A proline near the start of a helix is the landmark of this site on ADP-ribose pyrophosphatase from Pseudomonas. Beyond it runs a strip of alanines and larger nonpolar residues, edged with polar and mostly acidic ones. The binder is a helical minibinder of 91 residues.

Target sequence: MITCHVKYTVDPYQLPAFEAYSRLWMRLVTRMGGKHHGYFLPAEGANNIAYCLFSFSSLAAYEQYRKQAETDPECIAAVALATEQRFILSYERSFLKPLLEPRIRSLALCVFHHQGKILVNVFDDPVTQQTLCRPLGGGIEFGERGRDAIAREIEEELGQSISDVRLLGTLESLFHYADTPGHEIVQVFDARLDDASLYQQPWVEGRESDGSPFRARWCDSADFERIGPLVPQGLQALLRDLSLLG

Starting binder: GFKEHAFRALRAVMRFLRRRGEYDPEMVRRTLHALIDIAADQLSRRDGYPREYRRRAAELKRYIDRNIEKFAPADLAEADELFREALRSVN

Predicted structure:
Amino acid sequence: MITCHVKYTVDPYQLPAFEAYSRLWMRLVTRMGGKHHGYFLPAEGANNIAYCLFSFSSLAAYEQYRKQAETDPECIAAVALATEQRFILSYERSFLKPLLEPRIRSLALCVFHHQGKILVNVFDDPVTQQTLCRPLGGGIEFGERGRDAIAREIEEELGQSISDVRLLGTLESLFHYADTPGHEIVQVFDARLDDASLYQQPWVEGRESDGSPFRARWCDSADFERIGPLVPQGLQALLRDLSLLG
Amino acid sequence: GFKEHAFRALRAVMRFLRRRGEYDPEMVRRTLHALIDIAADQLSRRDGYPREYRRRAAELKRYIDRNIEKFAPADLAEADELFREALRSVN
Repeated sequence: MITCHVKYTVDPYQLPAFEAYSRLWMRLVTRMGGKHHGYFLPAEGANNIAYCLFSFSSLAAYEQYRKQAETDPECIAAVALATEQRFILSYERSFLKPLLEPRIRSLALCVFHHQGKILVNVFDDPVTQQTLCRPLGGGIEFGERGRDAIAREIEEELGQSISDVRLLGTLESLFHYADTPGHEIVQVFDARLDDASLYQQPWVEGRESDGSPFRARWCDSADFERIGPLVPQGLQALLRDLSLLG
Repeated sequence: GFKEHAFRALRAVMRFLRRRGEYDPEMVRRTLHALIDIAADQLSRRDGYPREYRRRAAELKRYIDRNIEKFAPADLAEADELFREALRSVN
């Protein structure tokens, strides 16, 4: 994990333009696989100094982000505006080792079920080599309801639309993954895939938020005993109690 | 106004696309659409009329689509150095 710290000297007569630029880049960095920690704008004291902080998994990942930005339409547009408006006068960039406090994450998962099987992604913990199975979904964003997060995540990951979204329950998960502690509050939904042909396929093609391809598979409890546990903890029991998983 | 602001921003993007030495009409169209949406958001935050600026943005995007040939690159050399320098200054 590497954190980029940027100190900006900005045009104090163009702070609103710099603010709009900052809001845009918080979204752009996040979309391209980084974690943005925020911008800090002039308030008291110096009227022309601003800071931002954002992180990537490595310097190599940061370099790939820079290359991706060269061809991304929104990044090109943002750079062009900054160049023409000249609200950034100078900058200083530093790369730091982060020391960040862990956060509780809000997660929404969507269970597609058919004849006692559910659709899951199968992946390995890179440290323990344990194979894990998890339904599709992702983080709930600020201001977003969990049911809306599910629709967005399934569209992003599978390119598919869904119907009949229903909350099944909420789980709390404390775990370790990749030698890192995790803590999640998980809303579990079910829903129907609008494309019925997907229920007849052995797997469904998808992409992670970082662009990595994956295949989602239809699995039941016997499959989880053979392949690896269904996560988060408590999900298998919840779905069996509801007679959705065989 | 909105049209004048957007037109200056469009010229900036055309300079930068010309400087990269590659012209792809679909890439130009997507970049111009993104720029228009960014400008509309900036003006909405300044003035407080988000519905009006979204409507104007949609109109300008349709104008761009009908006239995309008029935004083809004419001079690529001048913008390339400025783009490379500006790209180094962002996140």

All structures and binding outcomes here are computational estimates, and none has been measured.

At the start, the binder's second helix gathers Met27, Arg30, Thr31 and Ala34 around that proline, target Pro73, and sets Leu35 and Ile38 against target Leu81. Its first helix reaches target Glu84 with Arg15 and the backbone of target Glu70 with Arg20. Each round alters the best design so far, called the reference, and is compared with it.

Q: Round 1 puts a nonpolar residue at the binder's tail with p.Asn91Ile. What happens?

A: The variant ranks about the same, so the reference stands. Neither asparagine nor isoleucine keeps a contact with the target from this loop. Binder Thr31 slips off target Ile76 at no evident cost.

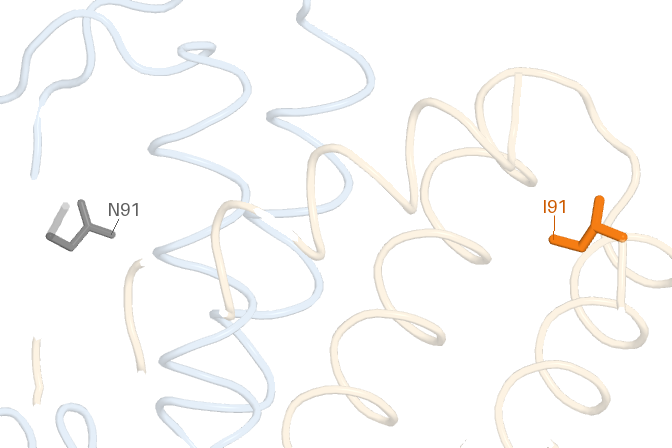
In this view of p.Asn91Ile, with the old binder laid onto the new pose, the old side chain is gray and the new one orange, while no target residue is near enough to appear in blue. The close-ups each come from a single predicted structure, whose polar contacts are dashed; the discussion ignores those that don't recur across predictions.

Q: What about its neighbour, with p.Val90Leu in round 2?

A: Predicted binding is essentially unchanged, and valine stays. Leucine is longer by a carbon, but neither residue engages the target from the terminal loop.

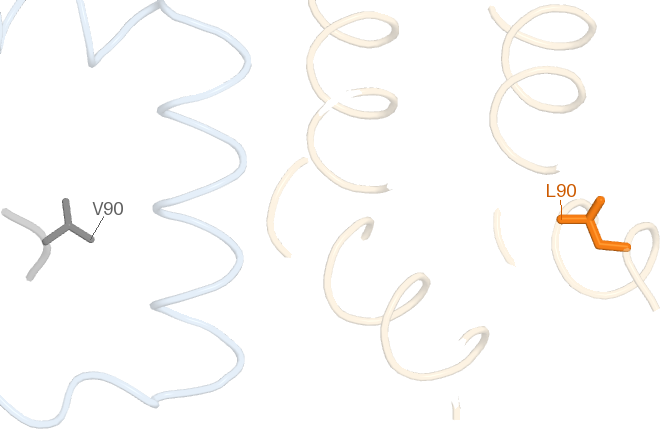
The p.Val90Leu change is shown with the old binder laid onto the new pose and no target residue in range.

Q: Round 3 pairs p.Phe16Thr in the first helix with p.Asp65Ser in the third. How does the pair fare?

A: It is predicted to strengthen binding greatly, and both changes enter the reference. Binder Thr16 rests on target Ala80, as phenylalanine did, while position 65 has no lasting contact before or after. A smaller side chain may let the helices settle together more comfortably, but the contacts do not establish this, and neither change can take the credit alone.

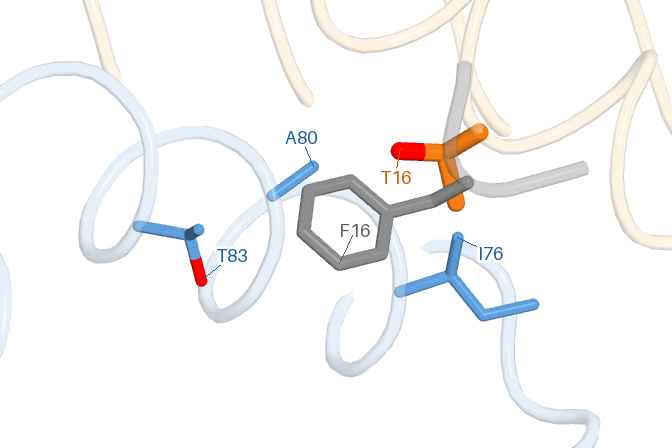
The p.Phe16Thr change appears beside target Ile76, Ala80 and Thr83.

Q: In round 4, p.Gln42Glu turns an amide into an acid on the second helix. Does it matter?

A: The design ranks worse, and glutamine is retained. Binder Gln42 lies against target Ala17 and Ala20 and hydrogen-bonds to target Gln85, whereas glutamate keeps only the Ala17 contact. Binder Arg45 also leaves target Ala20. Glutamate has nearly the same shape, but it carries a charge and cannot donate a hydrogen bond, which probably suits this partly nonpolar spot less well.

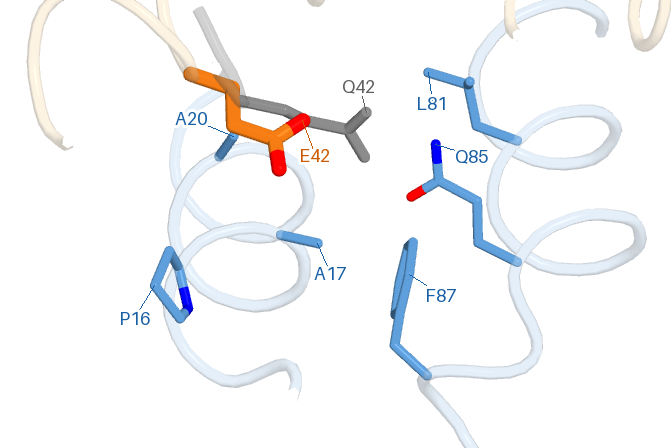
Target residues around p.Gln42Glu include Ala17, Ala20 and Gln85.

Q: Round 5 trades one positive residue for another with p.Lys70Arg. What would you expect?

A: This change is predicted to strengthen binding and is carried forward. Binder position 70, in the third helix, holds no steady contact with the target as either residue. Elsewhere, binder Asp41 comes to rest on target Ala20. The effect is presumably indirect, and the contacts leave its cause open.

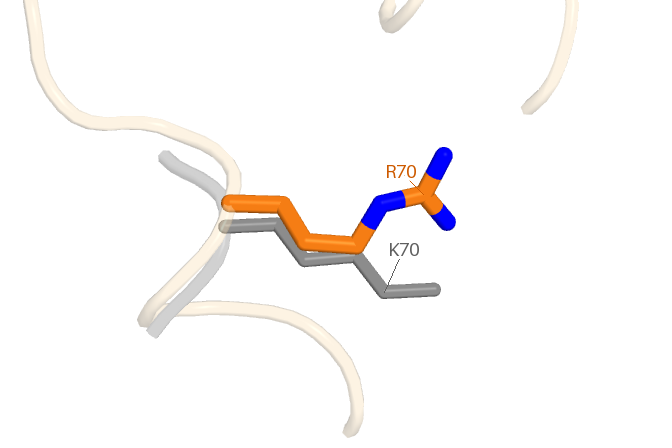
The p.Lys70Arg change is shown with no target residue close enough to draw.

Q: How does the first helix take p.Thr16Val together with p.Arg20Thr in round 6?

A: The variant ranks far worse and is set aside. In the reference, binder Thr16 touches target Ala80, while binder Arg20 lies on target Ile76 and hydrogen-bonds to the backbone of target Glu70. The variant cannot be placed reliably on the target, so there are no new contacts to read. Valine removes a hydroxyl, and threonine at position 20 adds branching near the backbone, which helices tend to dislike. Either or both could be responsible.

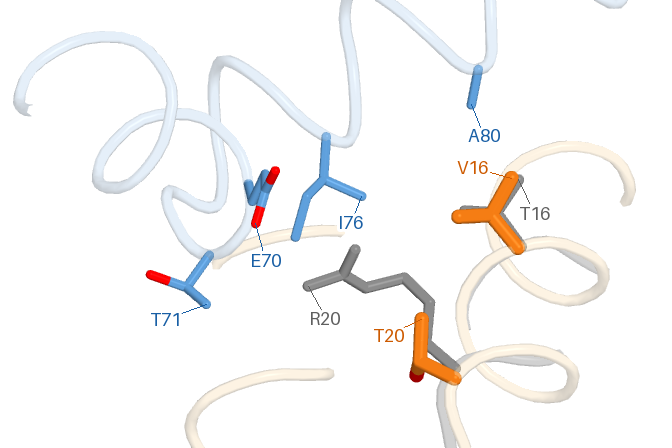
The p.Thr16Val and p.Arg20Thr changes are drawn with target Glu70, Thr71, Ile76 and Ala80.

Q: Round 7 gives the first helix an aromatic ring through p.Ala12Tyr. What follows?

A: Binding is predicted to weaken sharply, so alanine remains. Binder Ala12 sits against target Glu84, but tyrosine lies on target Ala80 and Thr83. Binder Val13 and Thr16 lose target Ala77 and Ala80 respectively, and the salt bridge from binder Arg15 to target Glu84 opens. Fresh contacts, such as binder Leu35 on target Ala77, do not compensate. The ring seems too bulky for a place where the helices pass so closely.

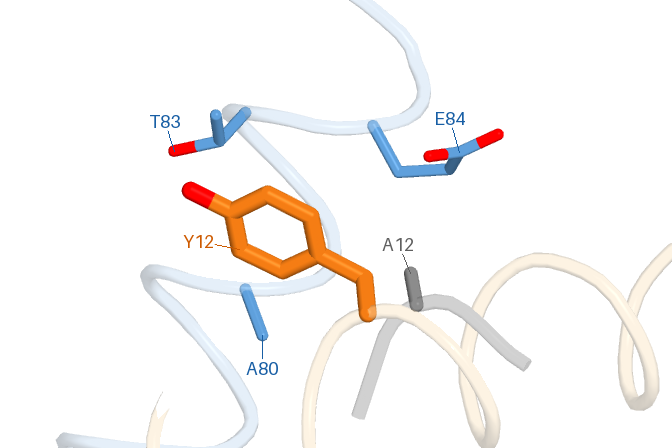
The p.Ala12Tyr change is seen with target Ala80, Thr83 and Glu84.

Q: What comes of combining p.Arg20Met and p.Met27His in round 8?

A: The ranking hardly moves, and neither change is kept. Binder Met20 still leans on target Ile76 but lacks arginine's hydrogen bond to target Glu70. On the second helix, His27 preserves the contact with target Pro73 and adds a hydrogen bond to the backbone of target Thr71. Binder Thr16, Thr31 and Arg45 each give up some packing. Gains and losses may cancel, or each may matter little.

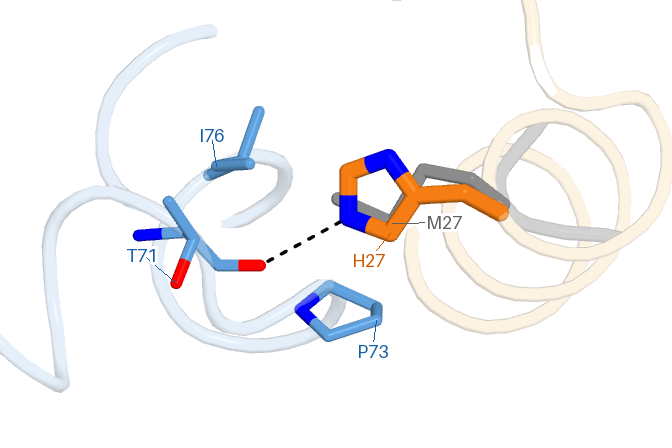
The p.Met27His change is pictured with target Thr71, Pro73 and Ile76.

Q: Round 9 replaces two charged residues with nonpolar ones, through p.Arg15Leu and p.Asp41Trp. Which way does it go?

A: It ranks far worse, and the reference is unchanged. Before the changes, binder Arg15 on the first helix pairs with target Glu84, and binder Asp41 on the second touches target Ala20. Afterwards, no trustworthy arrangement of the complex emerges. Tryptophan may crowd the target, or the lost positive charge may matter, but the pair does not separate these possibilities.

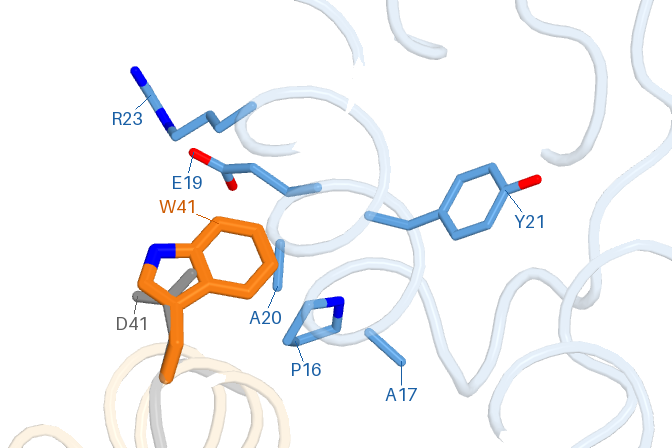
With the variant laid onto the earlier pose, p.Asp41Trp appears near target residues including Glu19, Ala20 and Arg23.

Q: Suppose binder position 42 takes a large ring, as with p.Gln42Trp in round 10. What then?

A: The change is predicted to weaken binding greatly and is dropped. Tryptophan keeps glutamine's contacts with target Ala20 and Leu81 and reaches target Tyr21 and Phe87, but forfeits target Ala17 and the hydrogen bond to target Gln85. On the binder's first helix, Arg8 gains a contact while Val13, Thr16 and Arg20 lose packing. The ring plausibly shifts the binder as well as removing a polar partner.

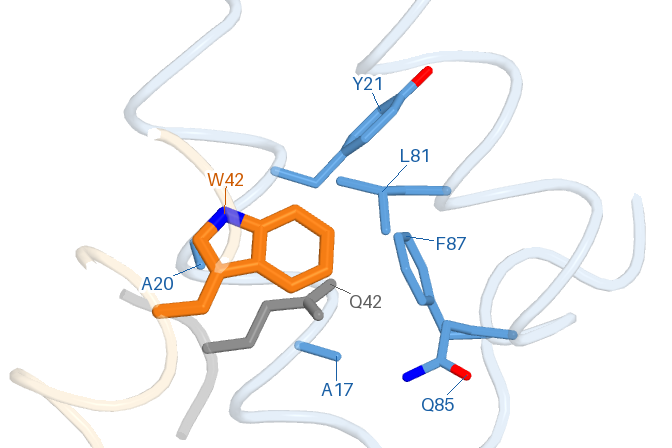
Target Ala20, Tyr21, Leu81, Gln85 and Phe87 are among the residues around p.Gln42Trp.

Q: Round 11 moves to the fourth helix with p.Ala86Met. Does the interface notice?

A: The variant ranks far worse, so alanine stays. Neither side chain has a stable contact with the target, yet binder Thr16, Arg20 and Gln42 lose packing while His5 and Ala9 gain some. Methionine might disturb the way the binder's own helices fit together, although the target contacts cannot confirm that.

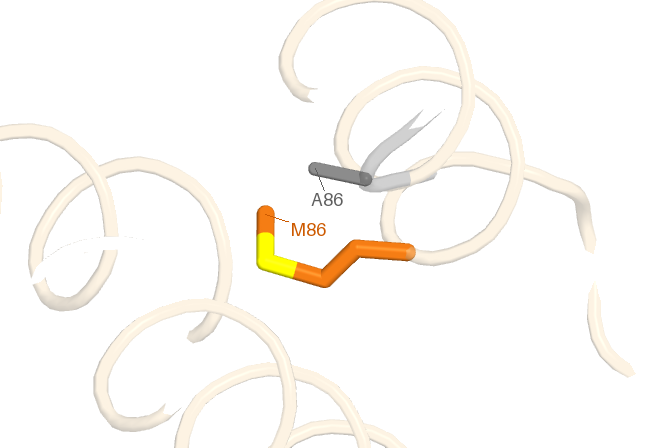
For p.Ala86Met, the old binder is laid onto the new pose, and no target residue lies within drawing distance.

Q: What does p.His5Asp, near the start of the first helix, do in round 12?

A: It is predicted to weaken binding and is not adopted. Binder His5 hydrogen-bonds to target Gln85, whereas aspartate finds no regular partner. Binder Gln42 also loses target Leu81, and binder Arg45 loses target Pro16. Beyond the missing bond, a negative charge may be unwelcome near a stretch of target that includes Glu84.

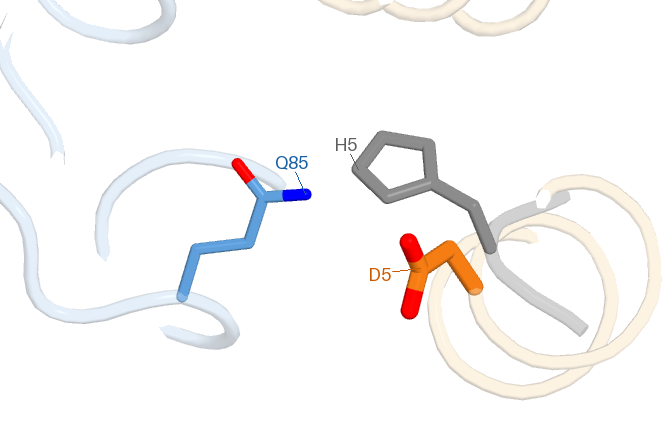
The p.His5Asp change is shown with target Gln85.

Q: Round 13 trims a nonpolar side chain on the second helix with p.Leu35Ala. Where does it rank?

A: It ranks better and becomes the reference. Leucine presses on target Leu81, while alanine only grazes target Ala77 and Leu81. Binder Ala9 now meets that leucine, although binder His5 loses its hydrogen bond and Thr16 and Gln42 shed some packing. Less bulk here may allow a better overall seating, and the His5 bond is evidently dispensable in this setting.

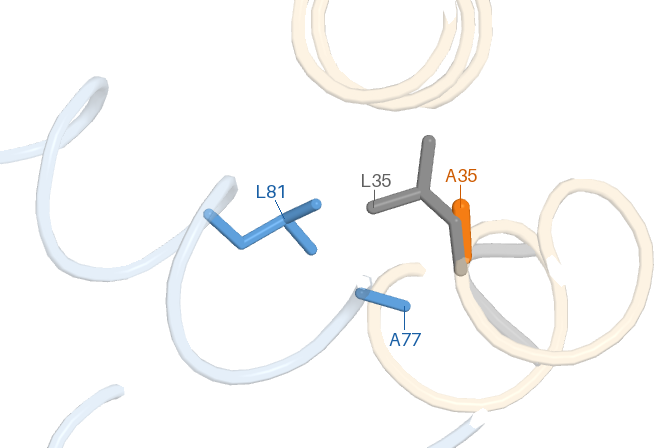
The p.Leu35Ala change faces target Ala77 and Leu81.

Q: One helical turn along, round 14 adds bulk with p.Ala39Ile. What is the result?

A: Predicted binding stays about level, and the reference keeps alanine. Isoleucine turns a glancing touch on target Leu81 into full packing, while the salt bridge between binder Arg15 and target Glu84 disappears. This could be an even trade, or both effects could be small.

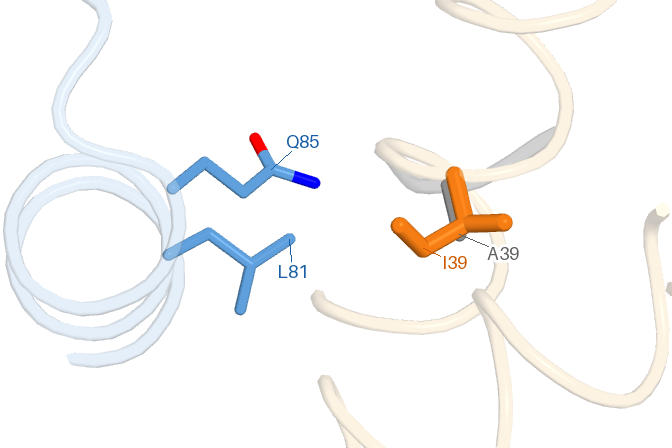
Target Leu81 and Gln85 accompany p.Ala39Ile.

Q: Round 15 makes both interface helices more nonpolar with p.Arg20Phe and p.Gln42Leu. How does that compare?

A: A large weakening of binding is predicted, and both changes are discarded. Binder Phe20 stays on target Ile76 and binder Leu42 on target Ala17, but the hydrogen bonds to target Glu70 and Gln85 are gone. Binder Asp41 and Arg45 also lose packing on the target helix that carries Ala17. Rounds 4 and 10 cast suspicion on the loss of Gln42, though this pair does not isolate it.

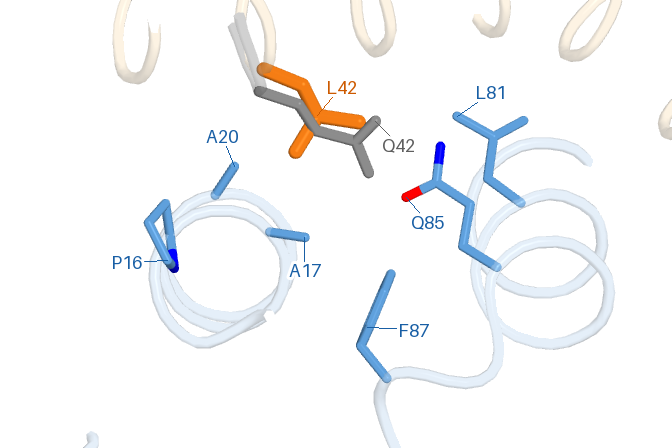
The p.Gln42Leu change sits among target residues including Ala17, Ala20, Leu81 and Gln85.

Q: What if binder position 20 changes alone, with p.Arg20Leu in round 16?

A: The design ranks much as the reference does, and arginine is kept. Leucine maintains the contact with target Ile76 and gives up the hydrogen bond to the backbone of target Glu70, which suggests that this bond contributes little.

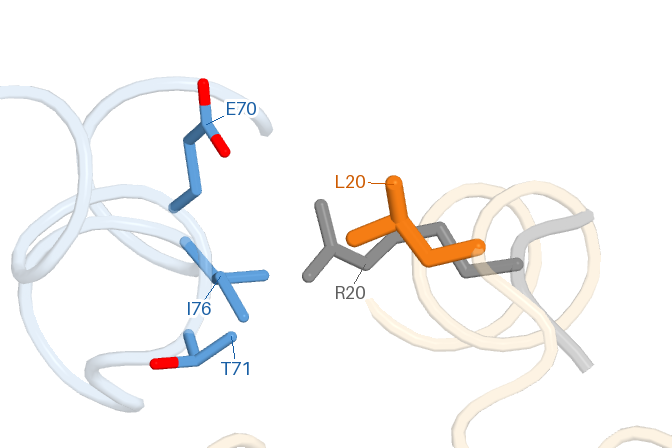
The p.Arg20Leu change is drawn beside target Glu70, Thr71 and Ile76.

Q: And with only a methyl group there, through p.Arg20Ala in round 17?

A: Again the ranking is about the same, and the reference holds. Alanine retains neither the bond to target Glu70 nor the packing on target Ile76, so both appear optional. The setbacks in rounds 6 and 15 therefore probably come from the accompanying changes or the particular replacements, more than from losing arginine.

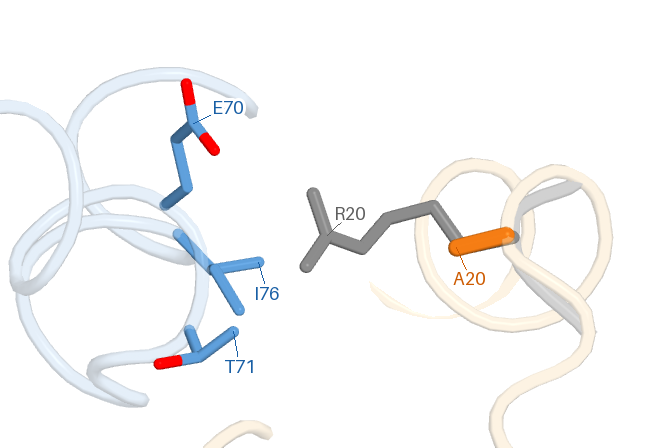
Target Glu70, Thr71 and Ile76 are shown around p.Arg20Ala.

The best design overall is the reference from round 13. It carries p.Phe16Thr, p.Leu35Ala, p.Asp65Ser and p.Lys70Arg, ranks far better than the start, and has a confidently predicted interface.

Final binder: GFKEHAFRALRAVMRTLRRRGEYDPEMVRRTLHAAIDIAADQLSRRDGYPREYRRRAAELKRYISRNIERFAPADLAEADELFREALRSVN

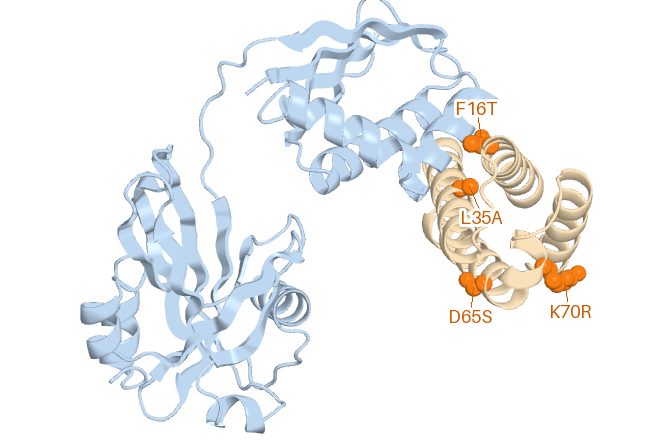
The whole final complex has the target in pale blue and the binder in pale orange, with side chains that differ from the start as orange spheres.

The predictions favor two binder helices lying closely along the target's nonpolar strip. Binder Met27, Arg30 and Thr31 surround target Pro73, binder Val13 meets target Ala77, and binder Ile38 fits among target Leu24, Ala77, Ala78 and Leu81. At the edges, binder Arg15 and Arg45 form salt bridges with target Glu84 and Glu19 respectively. These roles come from the modelled structure, since none of these positions is changed alone.

The clearest predicted preferences in the binder are for alanine at positions 12 and 35 and for glutamine at 42, where a neutral amide can hydrogen-bond to target Gln85. Binder Thr16 is favored as part of a pair with Ser65, and Arg70 is favored without a steady target contact. Position 20 accepts arginine, leucine or alanine, and position 39 takes alanine or isoleucine. The predictions argue against large rings at binder positions 12 and 42, acids at 5 and 42, and methionine at 86. On this target they reward a close fit, even when that means a smaller side chain.